The target is a bifunctional adenosylcobinamide kinase/adenosylcobinamide-phosphate guanylyltransferase from Sporomusaceae: MDVAEIILVTGGARSGKSAFAERRVAAMAEQVGYIATAQAWDEEMRLRIEIHQQRRPAGWQTYEAPRQAASVLTKAAFETKAILFDCLTMFVTNCMCQKDFPLDPEDGQRYIAKETEALLRAAQQAPCPVVFVTNEVGLGIVPDNAMSRAFRDYAGWVNQQVASQAQQVFLVVSGLAVDVRRLAEAE

The starting binder is a nanobody, numbered sequentially along its chain: QVQLVESGGGLVQAGGSLRLSCAASGSISSFLQMGWYRQAPGKQREVVATSLSSGITDYADSVKGRFTISRDNDKNTVDLQMNNLKPEDTADYYCRAIRLGSDGFLYFYWGQGTQVTVSS

Predicted complex (target, then binder):
Amino acid sequence: MDVAEIILVTGGARSGKSAFAERRVAAMAEQVGYIATAQAWDEEMRLRIEIHQQRRPAGWQTYEAPRQAASVLTKAAFETKAILFDCLTMFVTNCMCQKDFPLDPEDGQRYIAKETEALLRAAQQAPCPVVFVTNEVGLGIVPDNAMSRAFRDYAGWVNQQVASQAQQVFLVVSGLAVDVRRLAEAE
Amino acid sequence: QVQLVESGGGLVQAGGSLRLSCAASGSISSFLQMGWYRQAPGKQREVVATSLSSGITDYADSVKGRFTISRDNDKNTVDLQMNNLKPEDTADYYCRAIRLGSDGFLYFYWGQGTQVTVSS
């Protein structure tokens, strides 16, 4: 088994990206560490989390990471044989929801960069493959306020940092996955 | 269109209490987070208290034990009970809400603010 392999799966909402990522990681190992960044924000989310947990294969272990994602990833990676990190968009969300998250966009970017660097270091040092799920950003309507725009900038930047370290990057559209790293122009 | 409307500000003497309220308009069923921020004259806007839709709350150190945030998810309102007010609590108070859109993106909303003045 390859160690320190990083795979990024991106796509729009309801693109099938989560199902693709789940199939991909299931093909890598039976003992999967599922890192859940989403929290039970409301009753709809709580029910979706419960349904997802009930459907997971028997060998998957759930790790909650609303905070300290790098530490959780490290623990999960040494206790399982492959990681599914779901998702980078919520990782950014959780940062921005901290009481002390800076309102200034440049300070906010530095906060995000520090957290992302720690997360990527943990993934690079993992003794098993790590699959990150994220949303593709920047194609929608630009929001009318600075903080909403900053979120999209942060999420987009994080996706690029993870992609730069990933051996494979998949774009999922309508349930179909394309390996965009194979198609990308040489740098 | 989501609009946030704050109310409850005013003038109060040190040691007094005020209750701020923020109501969100529109047909949005819930927000990930609602919270209160403040900006004193000549200072940067800072967090006061936040409440996740799950009920988890967090507070700035300067207000812990004196302020209590509460929210009603059914009405999309968030209140800030401010007790034992001090002159340094004087500021414009702003409501902020964070929504997770069906597109998977975060949307942030700010109210217009309500003034709180604490006289010594």
């Amino acid at each position: 088994m390859d160690v320190a392999e990083i795979i990024l799966v991106t796509g729009g909402a309801r693109s099938g990206k989560s199902a693709f990522a789940e199939r991909r990681v299931a093909a890598m190992a039976e003992q999967v560490g599922y890192i859940a960044t989403a929290q039970a924000w409301d009753e709809e989310m709580r029910l979706r989390i419960e349904i997802h947990q009930q459907r997971r294969p028997a060998g998957w272990q759930t790790y909650e990471a609303p905070r300290q994602a790098a530490s959780v990833l490290t623990k999960a990676a040494f206790e399982t044989k492959a990681i599914l990190f779901d998702c980078l968009t919520m990782f950014v969300t959780n940062c921005m929801c901290q009481k002390d998250f800076p309102l200034d966009p440049e300070d906010g970017q530095r906060y995000i960069a520090k957290e992302t660097e720690a997360l990527l270091r943990a993934a690079q040092q993992a003794p098993c493959p790590v699959v990150f799920v994220t949303n593709e950003v920047g194609l929608g309507i630009v929001p009318d306020n600075a903080m909403s725009r900053a979120f999209r900038d942060y999420a987009g930047w994080v996706n690029q940092q993870v992609a730069s370290q990933a051996q494979q990057v998949f774009l999922v559209v309508s349930g179909l996955a394309v390996d965009v790293r194979r198609l990308a122009e040489a740098e | 269109q989501v609009q946030l409307v704050e109310s409850g500000g005013g003038l109060v003497q040190a040691g007094g209490s005020l209750r701020l309220s923020c109501a969100a308009s529109g047909s949005i069923s819930s927000f990930l987070q609602m919270g209160w921020y403040r900006q004193a004259p000549g200072k940067q806007r800072e967090v006061v208290a936040t409440s996740l839709s799950s009920g988890i709350t967090d507070y700035a150190d300067s207000v812990k034990g004196r302020f209590t945030i509460s929210r009603d998810n059914d009405k999309n309102t968030v209140d800030l009970q401010m007790n034992n007010l001090k002159p340094e609590d004087t500021a414009d108070y702003y409501c902020r809400a964070i929504r997770l859109g069906s597109d998977g993106f975060l949307y942030f909303y700010w109210g217009q603010g309500t003034q709180v003045t604490v006289s010594s």

All structures and outcomes here come from computer prediction, and none is measured in the laboratory.

What do the substitutions Q33V and L100E do to the starting design? In the binder's CDR1, Gln33 hydrogen-bonds to the backbone of target Cys97, while Leu100 in CDR3 grazes target Met45. The variant ranks far worse and has no reliable pose. Valine cannot make that side-chain bond, and glutamate puts a charge near a nonpolar group, so either could be responsible.

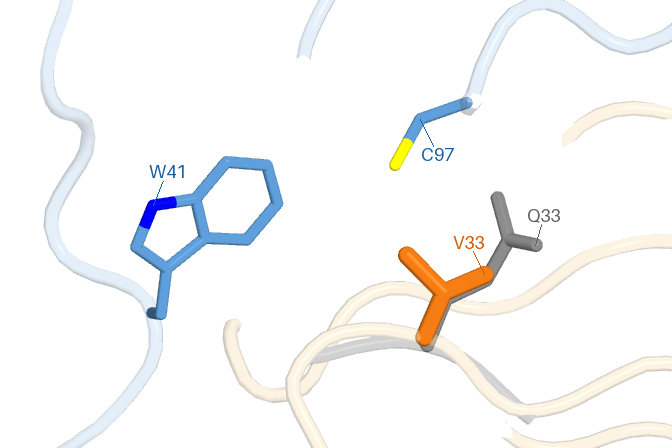
Q33V near target Trp41 and Cys97, laid onto the earlier pose, with the old side chain gray, the new one orange and target residues blue. Each close-up shows one of several predicted models, with close polar atoms joined by dashes; the text follows the consensus of the predictions, so the two can differ.

How does CDR3 take F105L, L106W and F108Y? Phe105 rests on target Val137, Phe151 and Arg152, Leu106 on target Thr93 and Phe151, and Phe108 on target Met96, Met147 and Ser148. The trio is predicted to impair binding. Its placement is uncertain, but this largely nonpolar patch may be sensitive to side-chain shape.

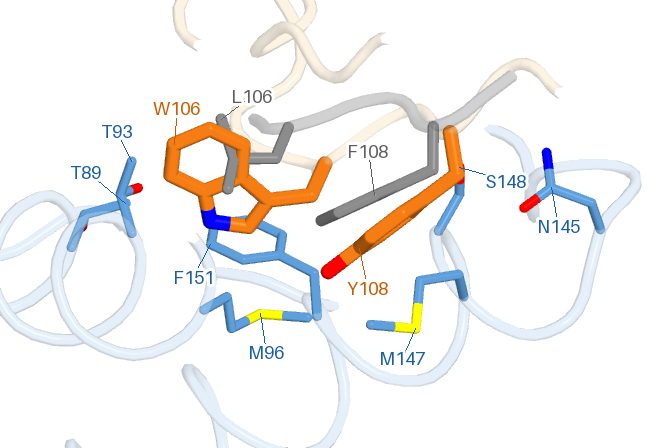
L106W and F108Y laid onto the earlier pose, near target Thr93, Met96, Met147 and Phe151.

What about D58Y, in CDR2, where Asp58 lies against target Lys99? It underperforms in silico. No dependable pose emerges, though an acid plausibly suits the neighboring lysine better than a bulky, neutral ring does.

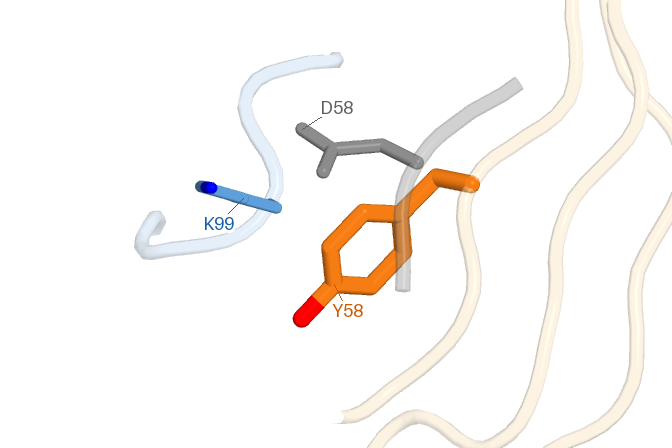
D58Y beside target Lys99.

What happens with L32Q and L100F, given that CDR1's Leu32 leans on target Trp41 and Leu100 only brushes target Met45? The ranking is essentially unchanged, so the starting design remains the current lead. Gln32 keeps the Trp41 contact and hydrogen-bonds to target Asp42, while Phe100 reaches target Trp41, Met45, Thr93 and Cys97. Binder Ser53 stops packing on Trp41, which may offset the gains.

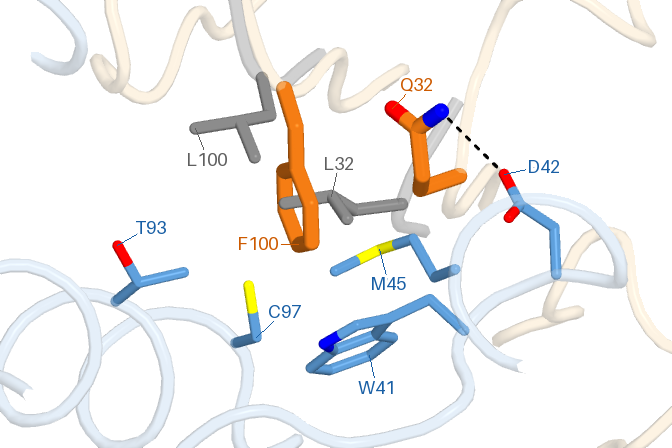
L100F and L32Q among target Trp41, Asp42, Met45, Thr93 and Cys97.

How do S102A, F105Y and F108Y fare in CDR3? Ser102 skims target Ala13, and the phenylalanines sit on the patch around target Phe151 and Met147. Predicted affinity falls, with no trustworthy pose. The added hydroxyls may be costly to bury, although this step cannot separate the substitutions.

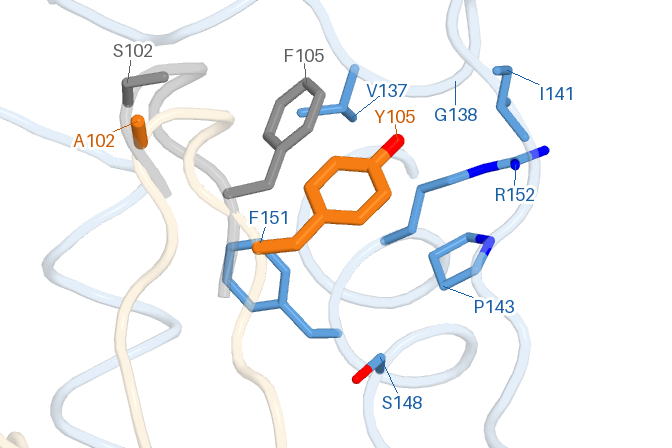
F105Y and S102A, with target residues including Val137, Phe151 and Arg152.

What follows from D58E and G104R? Asp58 contacts target Lys99, and Gly104 in CDR3 lightly touches target Thr89 and Asn135. The modelled interface improves, and this variant becomes the current lead. Glu58 keeps Lys99 and forms a salt bridge with target Arg67, presumably thanks to its longer reach. Arg104 settles against Asn135 but comes close to the like charge of target Arg48. Either substitution, or both, could supply the gain.

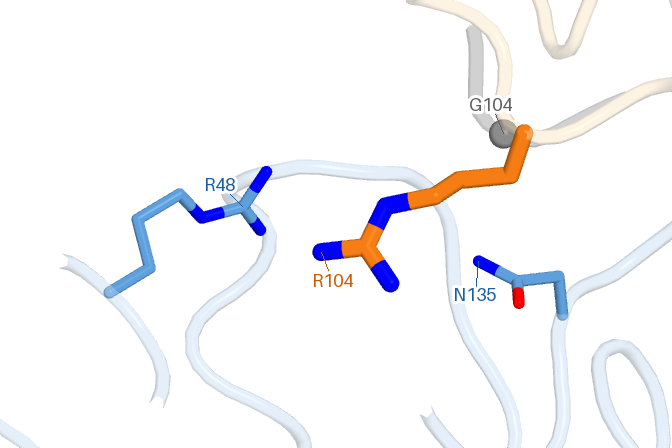
G104R beside target Arg48 and Asn135.

What does G101L do, at a CDR3 glycine with no lasting target contact? It outperforms the current lead in silico and is carried forward. Leu101 makes no lasting contact either. Elsewhere, binder Arg104 is no longer close to target Arg48, and binder Phe105 loosens from target Val137 and Phe151. Replacing a flexible glycine may reshape the loop, but the contacts do not clearly explain the benefit.

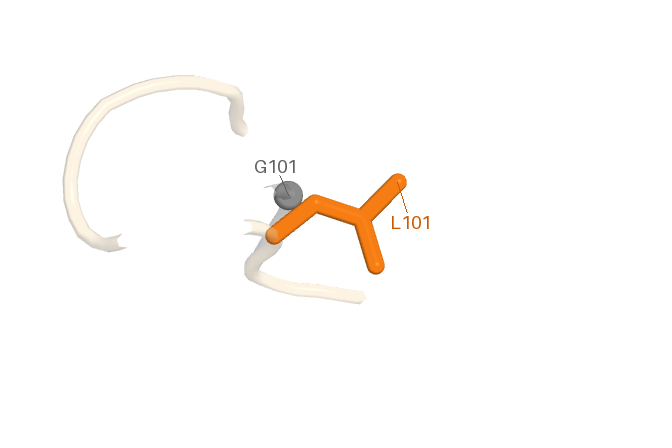
G101L, with no target residue near enough to draw.

How do Y59E and L106V compare? Tyr59 in CDR2 now only grazes target Lys99, while Leu106 fits against target Thr93, Met96 and Phe151. The pair ranks worse than the current lead. Glu59 gains no salt bridge, and Val106 loses Met96, suggesting that valine may be too short. Binder Thr50 also gives up a contact with Lys99.

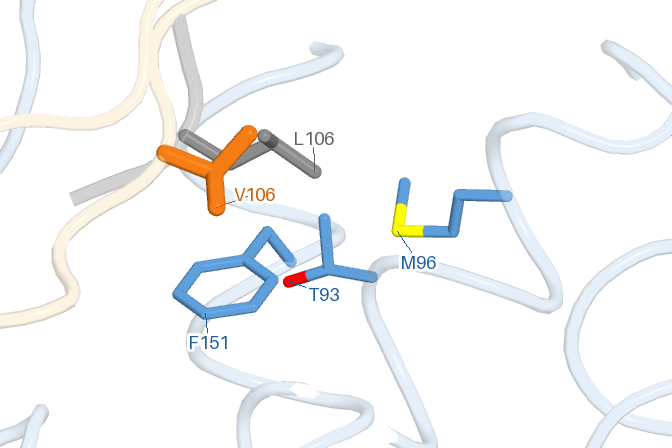
L106V near target Thr93, Met96 and Phe151.

What comes of L32N, S53K and L106F? Leu32 and CDR2's Ser53 both touch target Trp41, the serine also hydrogen-bonding to its backbone, and Leu106 lies on target Thr93, Met96 and Phe151. Predicted affinity falls sharply, and the binder cannot be placed with confidence. Disturbing the grip on Trp41 or crowding position 106 could each account for this.

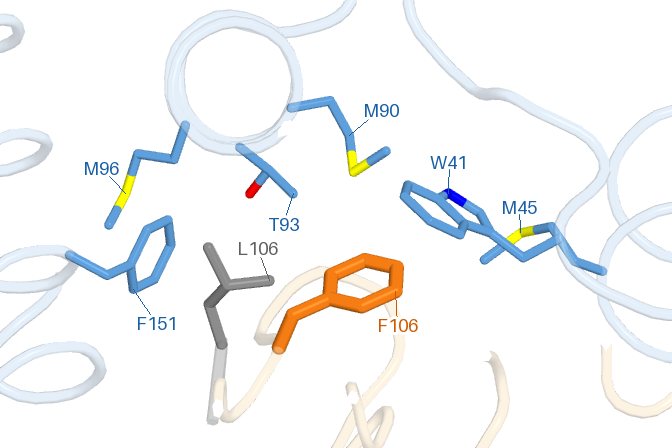
L106F with target residues including Thr93, Met96 and Phe151.

What is the effect of L32F, Q33T and R104S, which replace residues contacting target Trp41, the Cys97 backbone and Asn135, respectively? The modelled interface deteriorates badly. Phe32 covers Trp41 and Cys97, while Ser104 meets target Thr89 and bonds through its backbone to target Thr93. The shorter Thr33, however, loses the hydrogen bond to Cys97, a possible cost that the new contacts may not repay.

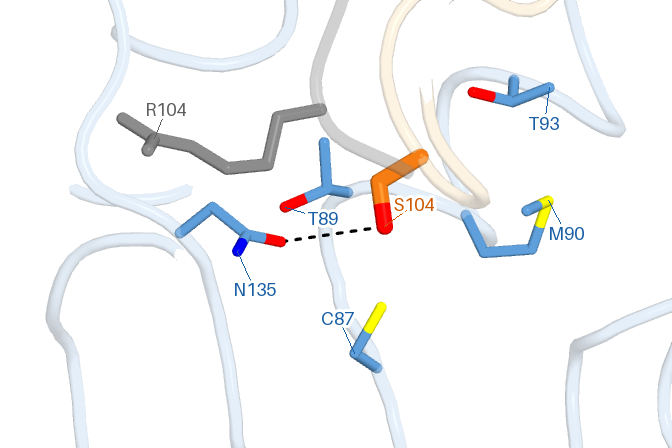
R104S near target Thr89, Thr93 and Asn135, with the old binder laid onto the new pose.

What if E58D and R104G restore the starting residues while Leu101 stays? Glu58 contacts target Arg67 and Lys99, and Arg104 rests on target Asn135. The variant underperforms in silico. Asp58 keeps Lys99 but loses the salt bridge, and Gly104 makes only glancing contacts. This supports the value of the Glu58 and Arg104 pair, still without dividing the credit.

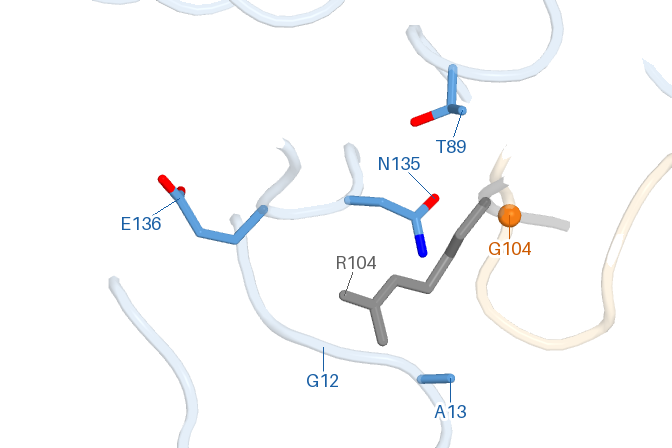
R104G with target residues including Thr89 and Asn135.

How does the binder respond to Q33Y and S102P? Gln33 bonds to the backbone of target Cys97, and Ser102 now has no persistent target contact. The combination is predicted to impair binding severely. Tyr33 lies against Cys97 without the hydrogen bond, and Pro102 just reaches target Arg48. The missing bond is again a suspect, though proline may also distort CDR3.

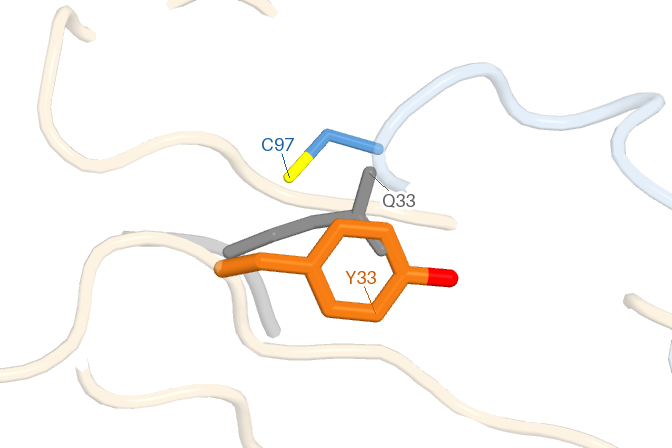
Q33Y beside target Cys97.

What does R96K change at the base of CDR3, where the binder's Arg96 brushes target Met96 and Leu103? The design ranks worse. Lys96 keeps the charge but holds no steady target contact. Such faint contacts explain little, and arginine's broader, flat end group may instead help support the loop.

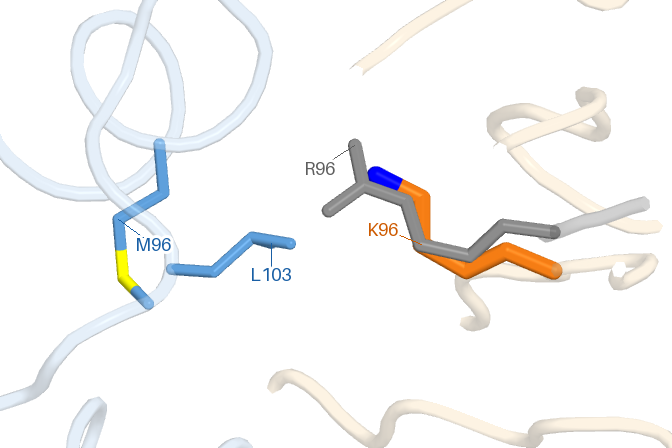
R96K near target Met96 and Leu103.

What about L32Y alone, replacing the leucine against target Trp41? Predicted affinity falls. Tyr32 hydrogen-bonds to Trp41 and packs against it and target Cys97, while binder Thr50 loses target Lys99. The ring may shift the binder slightly, but the contacts give no clear cause. Extra local contacts need not make a better design.

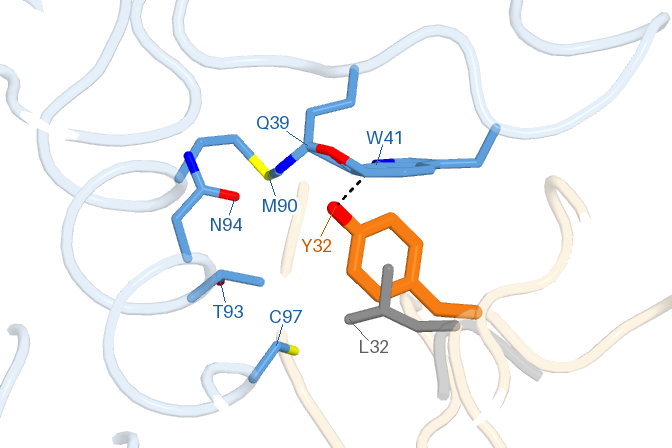
L32Y with target residues including Trp41 and Cys97.

Where do L32A, R104L and Y107T take the design? Leu32 contacts target Trp41, Arg104 target Asn135, and CDR3's Tyr107 target Pro143. The result ranks far worse. Ala32 still touches Trp41, Leu104 moves to target Arg48 and Met90, and Thr107 leaves Pro143 and merely skims target Ser148. Aromatic rings often stack well on proline, so that loss may contribute.

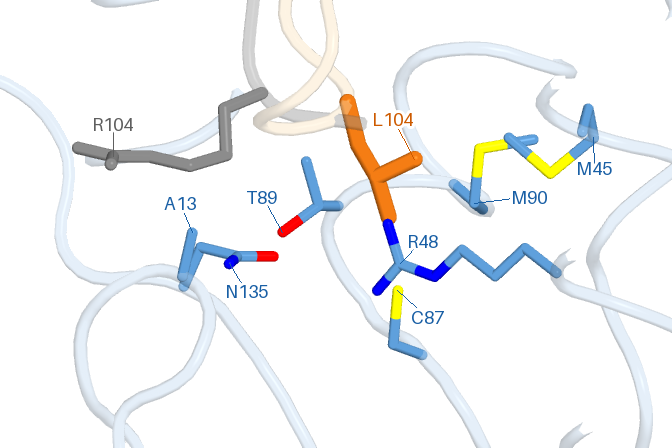
R104L with target residues including Arg48, Met90 and Asn135.

How do S102Y and Y107P play out, with Ser102 making no steady target contact and Tyr107 lying on target Pro143? The modelled interface deteriorates greatly, leaving no credible pose. Proline removes the aromatic ring and constrains the backbone, while tyrosine at 102 adds bulk, and either might unsettle CDR3.

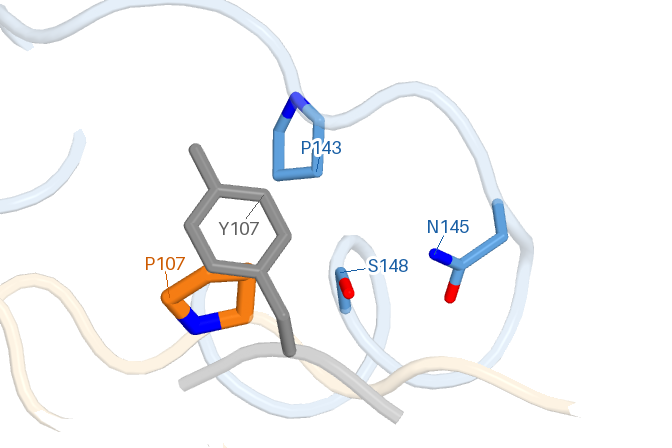
Y107P near target Pro143, Asn145 and Ser148.

What do Y59I, D103T and F105M bring? Tyr59 grazes target Lys99, Asp103 in CDR3 forms a salt bridge with target Arg48, and Phe105 now only brushes target Phe151. Together they are predicted to improve binding, and all are kept. Ile59 stays marginal, and Thr103 trades the salt bridge for light contact with target Ala13 and Val137. Met105 spreads across target Pro143, Ser148, Phe151 and Arg152, perhaps because its flexible chain follows this surface well. Binder Leu52 also gains target Cys97, and Glu58 hydrogen-bonds to the Lys99 backbone. No substitution can claim the gain alone.

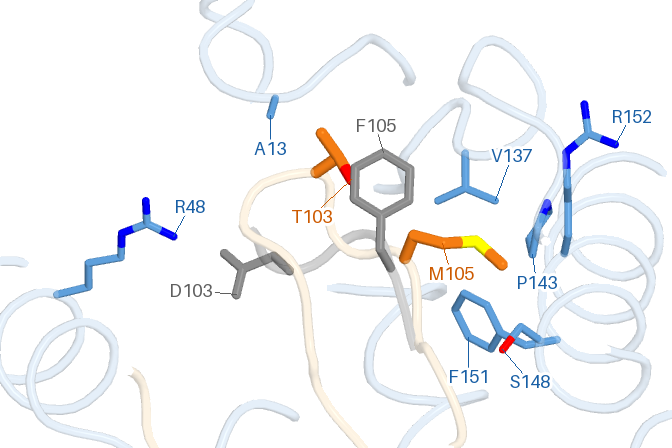
F105M and D103T, with target residues including Ala13, Arg48, Pro143, Phe151 and Arg152.

This design is the best overall. It carries D58E, Y59I, G101L, D103T, G104R and F105M and ranks far better than the start, with moderate confidence in its predicted interface. Its sequence is: QVQLVESGGGLVQAGGSLRLSCAASGSISSFLQMGWYRQAPGKQREVVATSLSSGITEIADSVKGRFTISRDNDKNTVDLQMNNLKPEDTADYYCRAIRLLSTRMLYFYWGQGTQVTVSS

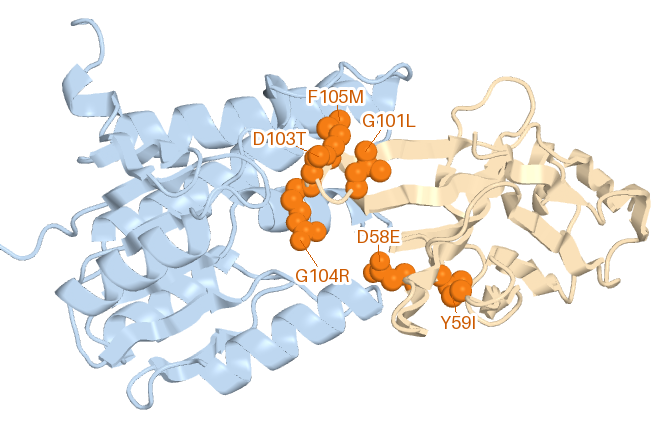
The whole final complex, with the target pale blue, the binder pale orange and side chains that differ from the start as orange spheres.

For this target, the predictions favor a CDR3 that lays nonpolar side chains across Thr93, Met96, Pro143, Met147 and Phe151. The best binder uses Met105, Leu106, Tyr107 and Phe108, and its loop backbone bonds to target Asn145 and Ser148. Variants altering 106, 107 or 108 all rank lower, though always with other substitutions present. Leucine at 101 helps without steady contact, and arginine at 96 is preferred to lysine.

Around target Trp41 and Cys97, the predictions favor keeping the binder's Gln33 and Ser53 for their hydrogen bonds to the target backbone, with leucine at 32, where glutamine is tolerated alongside Phe100. Target Arg67 and Lys99 appear to suit a long acid at binder position 58, favored together with Arg104. The binder's framework residues Tyr37, Arg45 and Trp110 cover target Leu103, although they are untested.

The predictions argue against tyrosine at binder positions 32 and 58 and, less directly, against losing Gln33, resizing Leu106, adding a hydroxyl at 108 or putting proline at 102 or 107.